Nanobody replacements against a CARD domain-containing protein

The target is a CARD domain-containing protein from Aldrovandia affinis.

Target sequence: MAAMGDPEEKASTHSYMVDGKHFVDQNQVQLKERVKLVKPILDRLLEKDILVPEMYDTIEVEKTSYNQMRCLLHKVIFPGSNKVKDEFCRILEEKESNLMRELRGLKYNQVSLQESAESGETPGARKLGME

Starting nanobody, numbered sequentially along its chain: QVKLQESGGGLVQPGESLTLSCAVSVRDFYLLRMGWYRQAPGKQREMVASIFNRATIEYLDSVKGRFTVSRDNTKNTVKLQMNSLKPEDTAIYYCNARDYGFDETIDYWGQGTQVTVSS

Modelled complex:
């Protein structure tokens, strides 16, 4: 049986949506207040063509991490698609892993059924059910 | 103030190509999400293509593979390359600029340019 490319690779997109609203939209205040490693995030966004050089410079000159994140979210991320927001979340998992682990715990407590996945997915054991 | 001026519309035969251009008068063009919308007689205006950056480009399903949107942030222009035109592409095409503010989102519109594909 030839295995086709795994269509389940998009499960990470599903993991960042909660009640029809993206994780980034739900947590924007916490992201503004607590993300400190802004420049490494900007570098990755530039690499992915999500951020244009003019905007990189505009964000970088902001004097605080709060204002850098505010500018990044409002001028780059919120205008983007859910695909862009997913990629931003993947970069946050890499660069602010402890913050992301904490925020994903806080956001899933109300729907808390399976807050066990560190990647933000619904718990994988049942996800891989029989087809 | 943001001002938009479309050009490039006209009458073409089926299968031909046309390039629409939109010149945008604004200080910080890279902040705007640009788009092309169209409205045929008796129909609602529909999004044809939008572009914010290279990672954020969207197309109406019926034009995918035929139309390409692009922008030049040094010249403050956005273009719509329309290939393999069909009679159903006949419409007035509008340039749109969307400014995402901290408190509100503002849309700016051009006057529109007619594209007619003869049947």
């Amino acid at each position: 049986m030839a295995a086709m490319g795994d269509p389940e690779e998009k499960a990470s997109t599903h993991s960042y949506m909660v009640d029809g609203k993206h994780f980034v939209d739900q947590n924007q205040v916490q992201l503004k207040e607590r993300v400190k490693l802004v420049k490494p995030i900007l570098d990755r966004l530039l690499e992915k063509d999500i951020l244009v050089p003019e905007m990189y410079d505009t964000i970088e000159v902001e004097k605080t991490s709060y204002n850098q994140m505010r500018c990044l979210l409002h001028k780059v991320i919120f205008p983007g698609s859910n695909k862009v927001k997913d990629e931003f979340c993947r970069i946050l998992e890499e660069k602010e892993s402890n913050l992301m682990r904490e925020l994903r715990g806080l956001k899933y407590n109300q729907v808390s059924l399976q807050e066990s996945a560190e990647s933000g997915e619904t718990p994988g054991a049942r996800k891989l059910g029989m087809e | 103030q943001v001002k938009l001026q479309e050009s490039g519309g006209g009458l073409v035969q089926p299968g031909e190509s046309l390039t629409l251009s939109c010149a945008v008068s604004v200080r910080d063009f890279y902040l705007l999400r640009m788009g092309w919308y169209r409205q045929a007689p008796g129909k609602q205006r529909e999004m044809v293509a939008s572009i914010f950056n290279r990672a954020t480009i969207e197309y109406l399903d019926s034009v995918k593979g035929r139309f390409t949107v692009s922008r030049d942030n040094t010249k403050n222009t956005v273009k719509l390359q329309m290939n393999s035109l069909k009679p159903e592409d006949t419409a007035i095409y509008y340039c749109n600029a969307r400014d995402y503010g901290f408190d509100e989102t503002i849309d700016y519109w051009g006057q529109g340019t007619q594209v007619t594909v003869s049947s």

Every structure and binding outcome here comes from prediction, and none has been measured.

1. What does Y30T/F52T, in CDR1 and CDR2, do to the starting nanobody? Result: Predicted affinity falls sharply. Binder Y30 originally lies against target E54 and M55 and hydrogen-bonds to T58, while binder F52 rests on target V76 and P79. The mutant cannot be placed reliably. Threonine is probably too short to stand in for these rings, though the two effects cannot be separated. The starting sequence remains the working design.

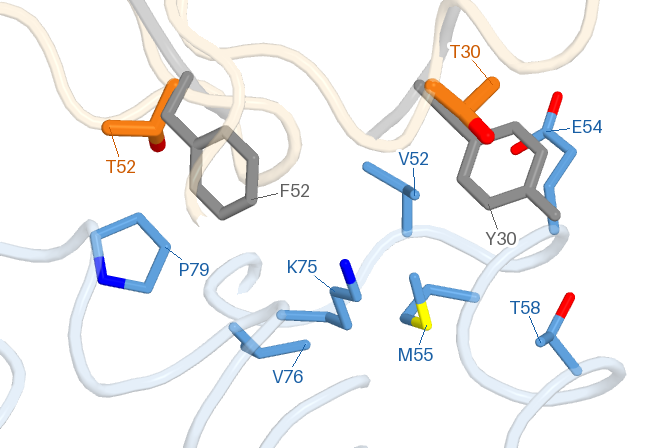
Y30T/F52T is laid onto the earlier pose near target E54, M55, V76 and P79, with old side chains gray, new ones orange and target residues blue. Only one of the repeated predictions is pictured each time, with dashes for its possible hydrogen bonds; the description keeps to bonds found in a majority of the models.

2. How does N53Y in CDR2 fare? Result: The mutant is inferior by the score and is dropped. Binder N53 touches target I50 and hydrogen-bonds to its backbone. With tyrosine, no dependable pose emerges, suggesting that a bulky ring suits this spot less well than a small amide.

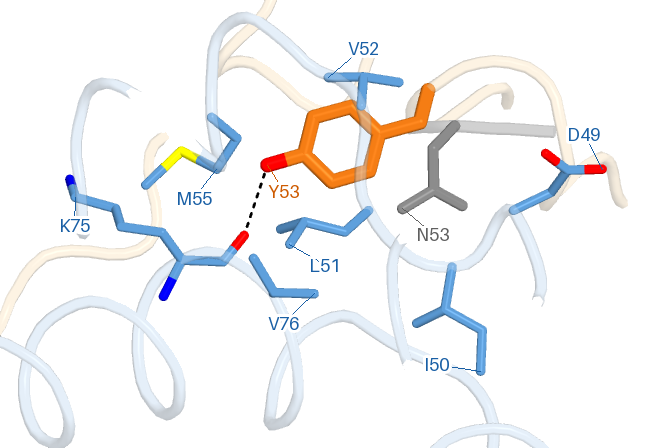
N53Y is shown with target D49, I50 and V52.

3. What follows from G101M in CDR3? Result: Predicted affinity decreases, so glycine stays. Binder G101 only grazes target H74 and K75, and the mutant's placement is uncertain. Methionine may crowd the site or restrict a loop shape that glycine allows.

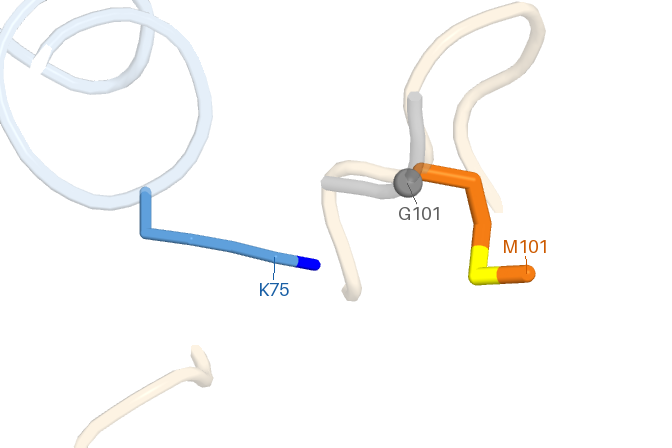
G101M is overlaid on the earlier pose beside target K75.

4. How does Y30R/F52Y compare with the working design? Result: It is computed to be highly unfavorable and is discarded. Binder Y30 ordinarily meets target E54, M55 and T58, and binder F52 meets target V76 and P79, but the mutant has no trustworthy pose. Although arginine could in principle pair with E54, both replacements add polarity beside nonpolar side chains, and either could be responsible.

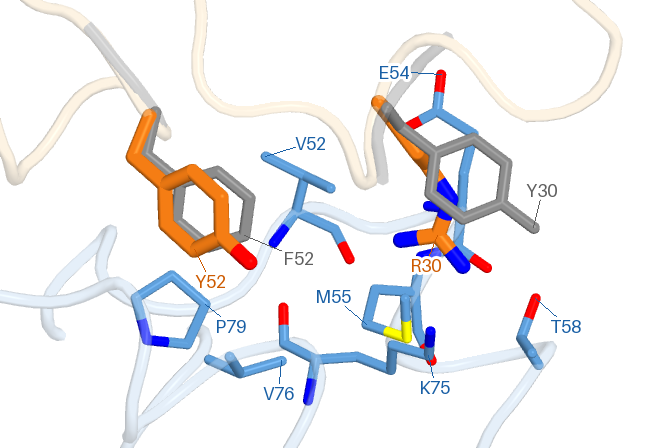
Y30R/F52Y is overlaid on the earlier pose with target E54, M55, V76 and P79.

5. What is the effect of T105I in CDR3? Result: Predicted affinity rises, and I105 joins the working design. Neither threonine nor the more hydrophobic isoleucine touches the target consistently, so the contacts do not explain the gain.

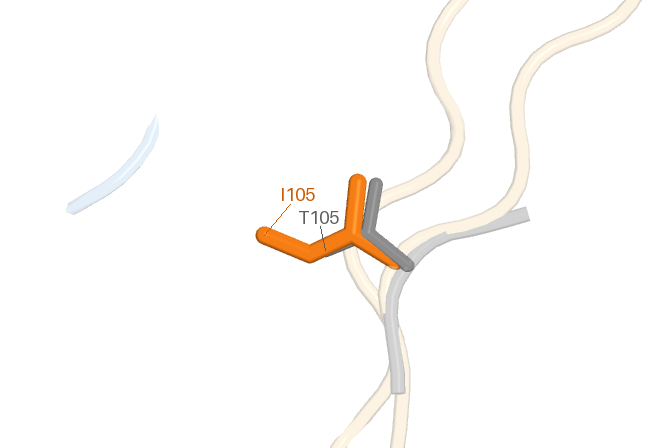
T105I is shown with no target residue near enough to draw.

6. How does the CDR3 pair R98E/Y100F perform? Result: It is superior by the score, and both replacements are kept. Like the tyrosine before it, binder F100 rests against target F78 and P79 and hydrogen-bonds through its backbone to K75, so the hydroxyl appears dispensable. Binder position 98 reverses charge but has no lasting target contact in either form. The contacts leave the source of the improvement unclear.

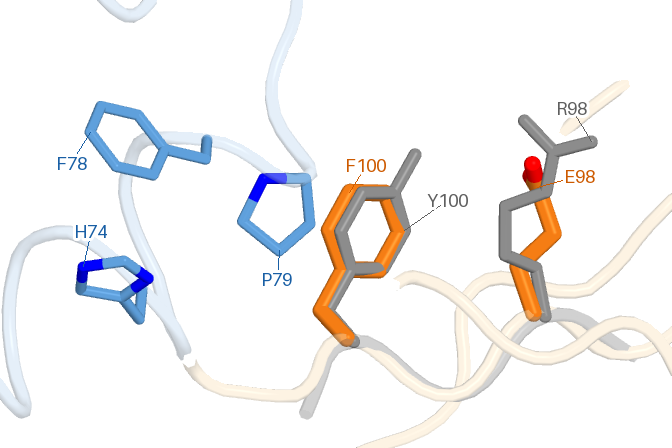
R98E/Y100F is shown with target H74, F78 and P79.

7. What happens with F102N in CDR3? Result: Predicted affinity decreases greatly, and F102 is retained. Its ring lies against target R70, H74 and K75, whereas the asparagine mutant finds no reliable placement. Those target residues are polar, but their hydrocarbon stems and the histidine ring offer a surface that a small amide probably covers poorly.

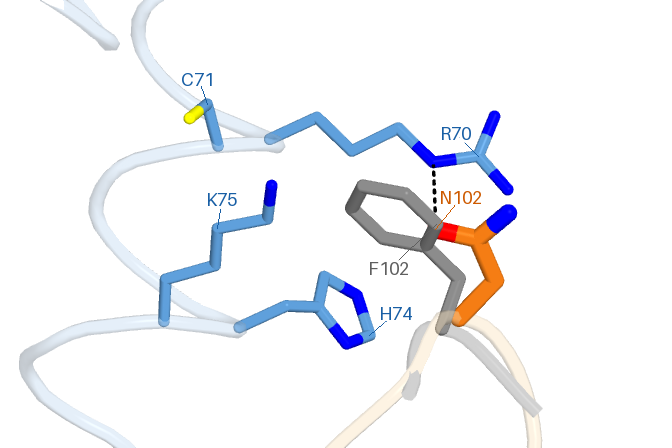
F102N is shown with target R70, C71, H74 and K75.

8. Where does F52W/F100P stand? Result: It is far inferior by the score and is set aside. With no convincing pose, neither binder F52's contacts with target V76 and P79 nor binder F100's with target K75, F78 and P79 can be traced. Tryptophan may be too large, while proline removes an aromatic ring and constrains a backbone that bonds to the target. Their separate costs are unknown.

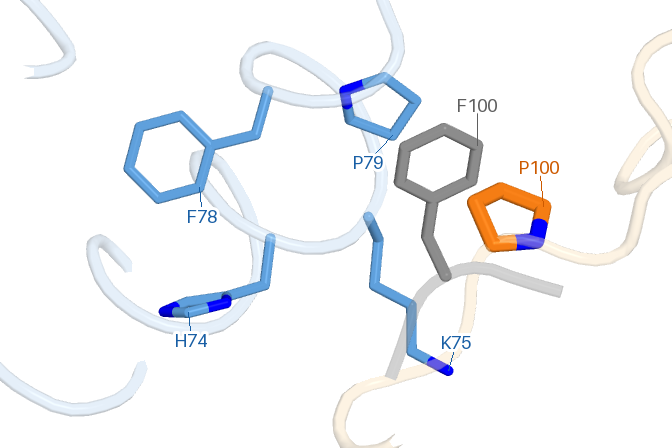
F100P is shown with target H74, K75, F78 and P79.

9. What does F52Y do alone? Result: Predicted affinity falls steeply, so F52 stays. Tyrosine keeps the contact with target P79, touches K75 and hydrogen-bonds to its backbone, but gives up V76. Binder L31 also loses its contact with target K75. The new hydrogen bond apparently cannot repay the disturbed nonpolar fit. This replacement could by itself account for the loss in mutant 4.

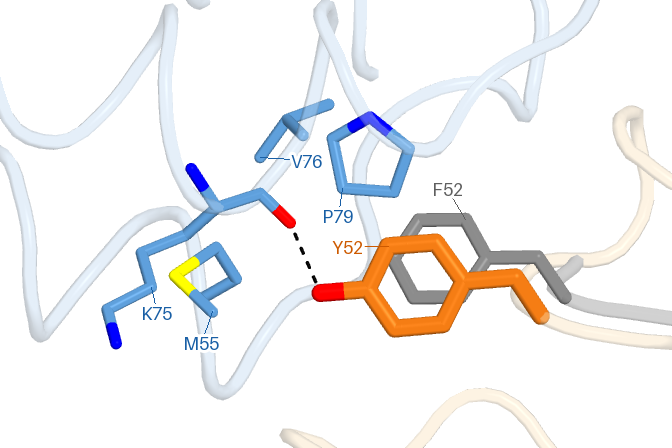
F52Y is shown with target M55, K75, V76 and P79.

10. How does R33M in CDR1 turn out? Result: It is computed to be strongly unfavorable and is not adopted. In the working design, binder R33 hydrogen-bonds to the backbone of target P79. Methionine's side chain cannot donate that bond, which may be why the mutant has no dependable pose.

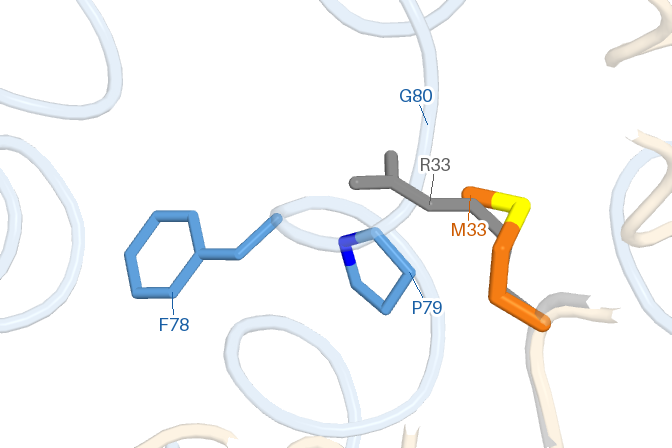
R33M is shown with target F78, P79 and G80.

11. What comes of Y30F/F100W? Result: Predicted affinity increases, and both replacements carry forward. Binder F30 covers target V52, E54 and M55, as Y30 does just before the change. Binder W100 preserves the backbone hydrogen bond to target K75 and the contacts with F78 and P79. A less polar ring at 30 or a broader one at 100 may fit the same surfaces better, but neither is tested alone.

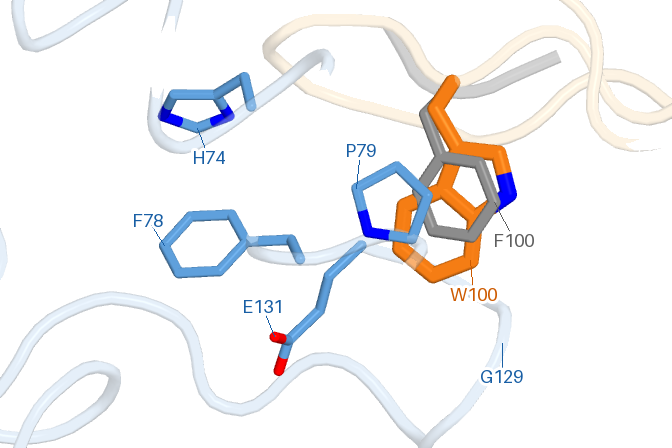
F100W is shown with target H74, F78, P79, G129 and E131.

12. How does the CDR2 pair F52Y/T56Y compare? Result: By the score it is far inferior, leaving the working design unchanged. Binder Y56 extends threonine's contact with target G80 to S81 and V84. Binder Y52 bonds to the backbone of target K75 and keeps V76 but loses P79, and the nanobody shifts position. Given mutant 9, F52Y is the likelier cause, and the effect of T56Y remains unresolved.

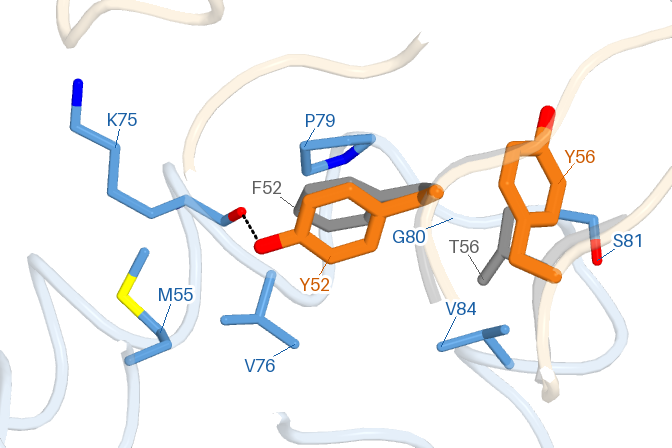
F52Y/T56Y is shown near target K75, V76, P79, G80, S81 and V84, with the old binder laid onto the new pose.

13. What is the outcome of R33K/D103E? Result: The pair is computed to be favorable and enters the working design. Binder K33 keeps arginine's hydrogen bond to the backbone of target P79 and now also nestles against that residue. Together with mutant 10, this suggests that a positively charged donor suits the position. Binder residue 103, in CDR3, has no persistent target contact before or after, although its contribution cannot be excluded.

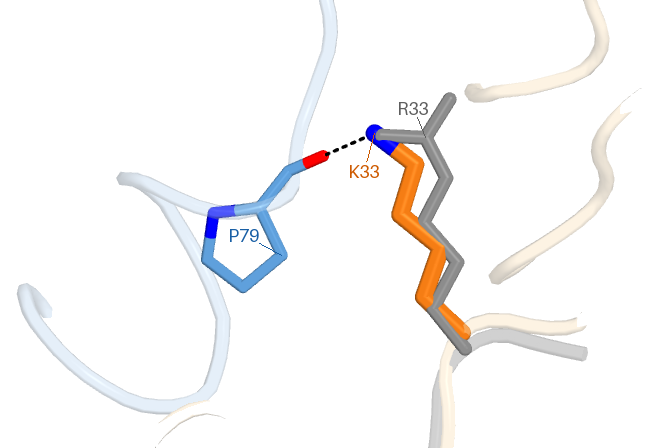
R33K is shown beside target P79.

14. What does A55L in CDR2 do? Result: Predicted affinity rises, and L55 is kept. Alanine merely brushes target D49, I50, S81 and V84. Leucine settles against I50, K83 and V84 and hydrogen-bonds through its backbone to S81. Elsewhere, binder R54 gains a bond to the backbone of target K48, while binder K33 loses its packing against target P79. The larger hydrophobic side chain plausibly fills space that alanine leaves empty.

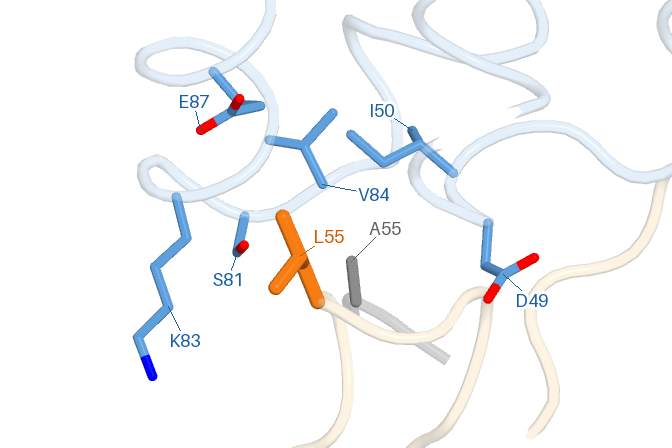
A55L is shown with target I50, S81, K83 and V84.

15. How does F30L/G101S fare? Result: Predicted affinity falls a long way, and neither replacement is kept. Binder L30 holds on to target V52 but loses E54 and M55. Binder S101 presses on target K75, which glycine only skims, and binder L31 gains contact there too. However, binder L55 loses target K83, binder F102 loses target R70, and binder W100 loses its backbone bond to target K75. Removing the ring, altering CDR3, or both may unsettle the wider interface.

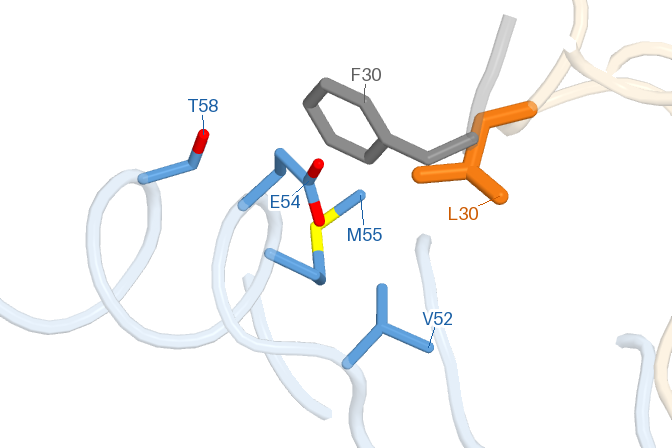
F30L is shown with target V52, E54, M55 and T58.

The best design overall is mutant 14, which carries Y30F/R33K/A55L/R98E/Y100W/D103E/T105I. It is far superior to the start by the score, and its interface is predicted with confidence.

Final sequence: QVKLQESGGGLVQPGESLTLSCAVSVRDFFLLKMGWYRQAPGKQREMVASIFNRLTIEYLDSVKGRFTVSRDNTKNTVKLQMNSLKPEDTAIYYCNAEDWGFEEIIDYWGQGTQVTVSS

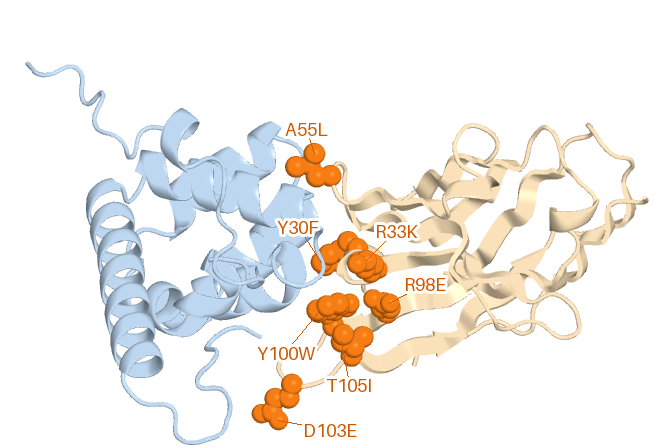
The final complex is shown with the target pale blue, the binder pale orange and side chains that differ from the start as orange spheres.

Against this target, the predictions favor a set of aromatic binder side chains: F30 on target V52, E54 and M55; F52 on target V76 and P79; W100 on target F78 and P79; and F102 along target R70, C71, H74 and K75. Single replacements support F52 and F102 directly, whereas the evidence at 30 and 100 comes from pairs. Around these rings, they favor leucine at binder position 55 against target I50, K83 and V84, and a positively charged donor at binder position 33 for the backbone of target P79. They also favor keeping the binder's compact N53 and flexible G101.

The changes to avoid, by the same predictions, are a hydroxyl on the ring at binder position 52, a small polar residue at 102, a bulky ring at 53 and methionine at 33 or 101. Every mutant lacking an aromatic residue at 30 or 100 is also far inferior by the score, though each carries a second replacement.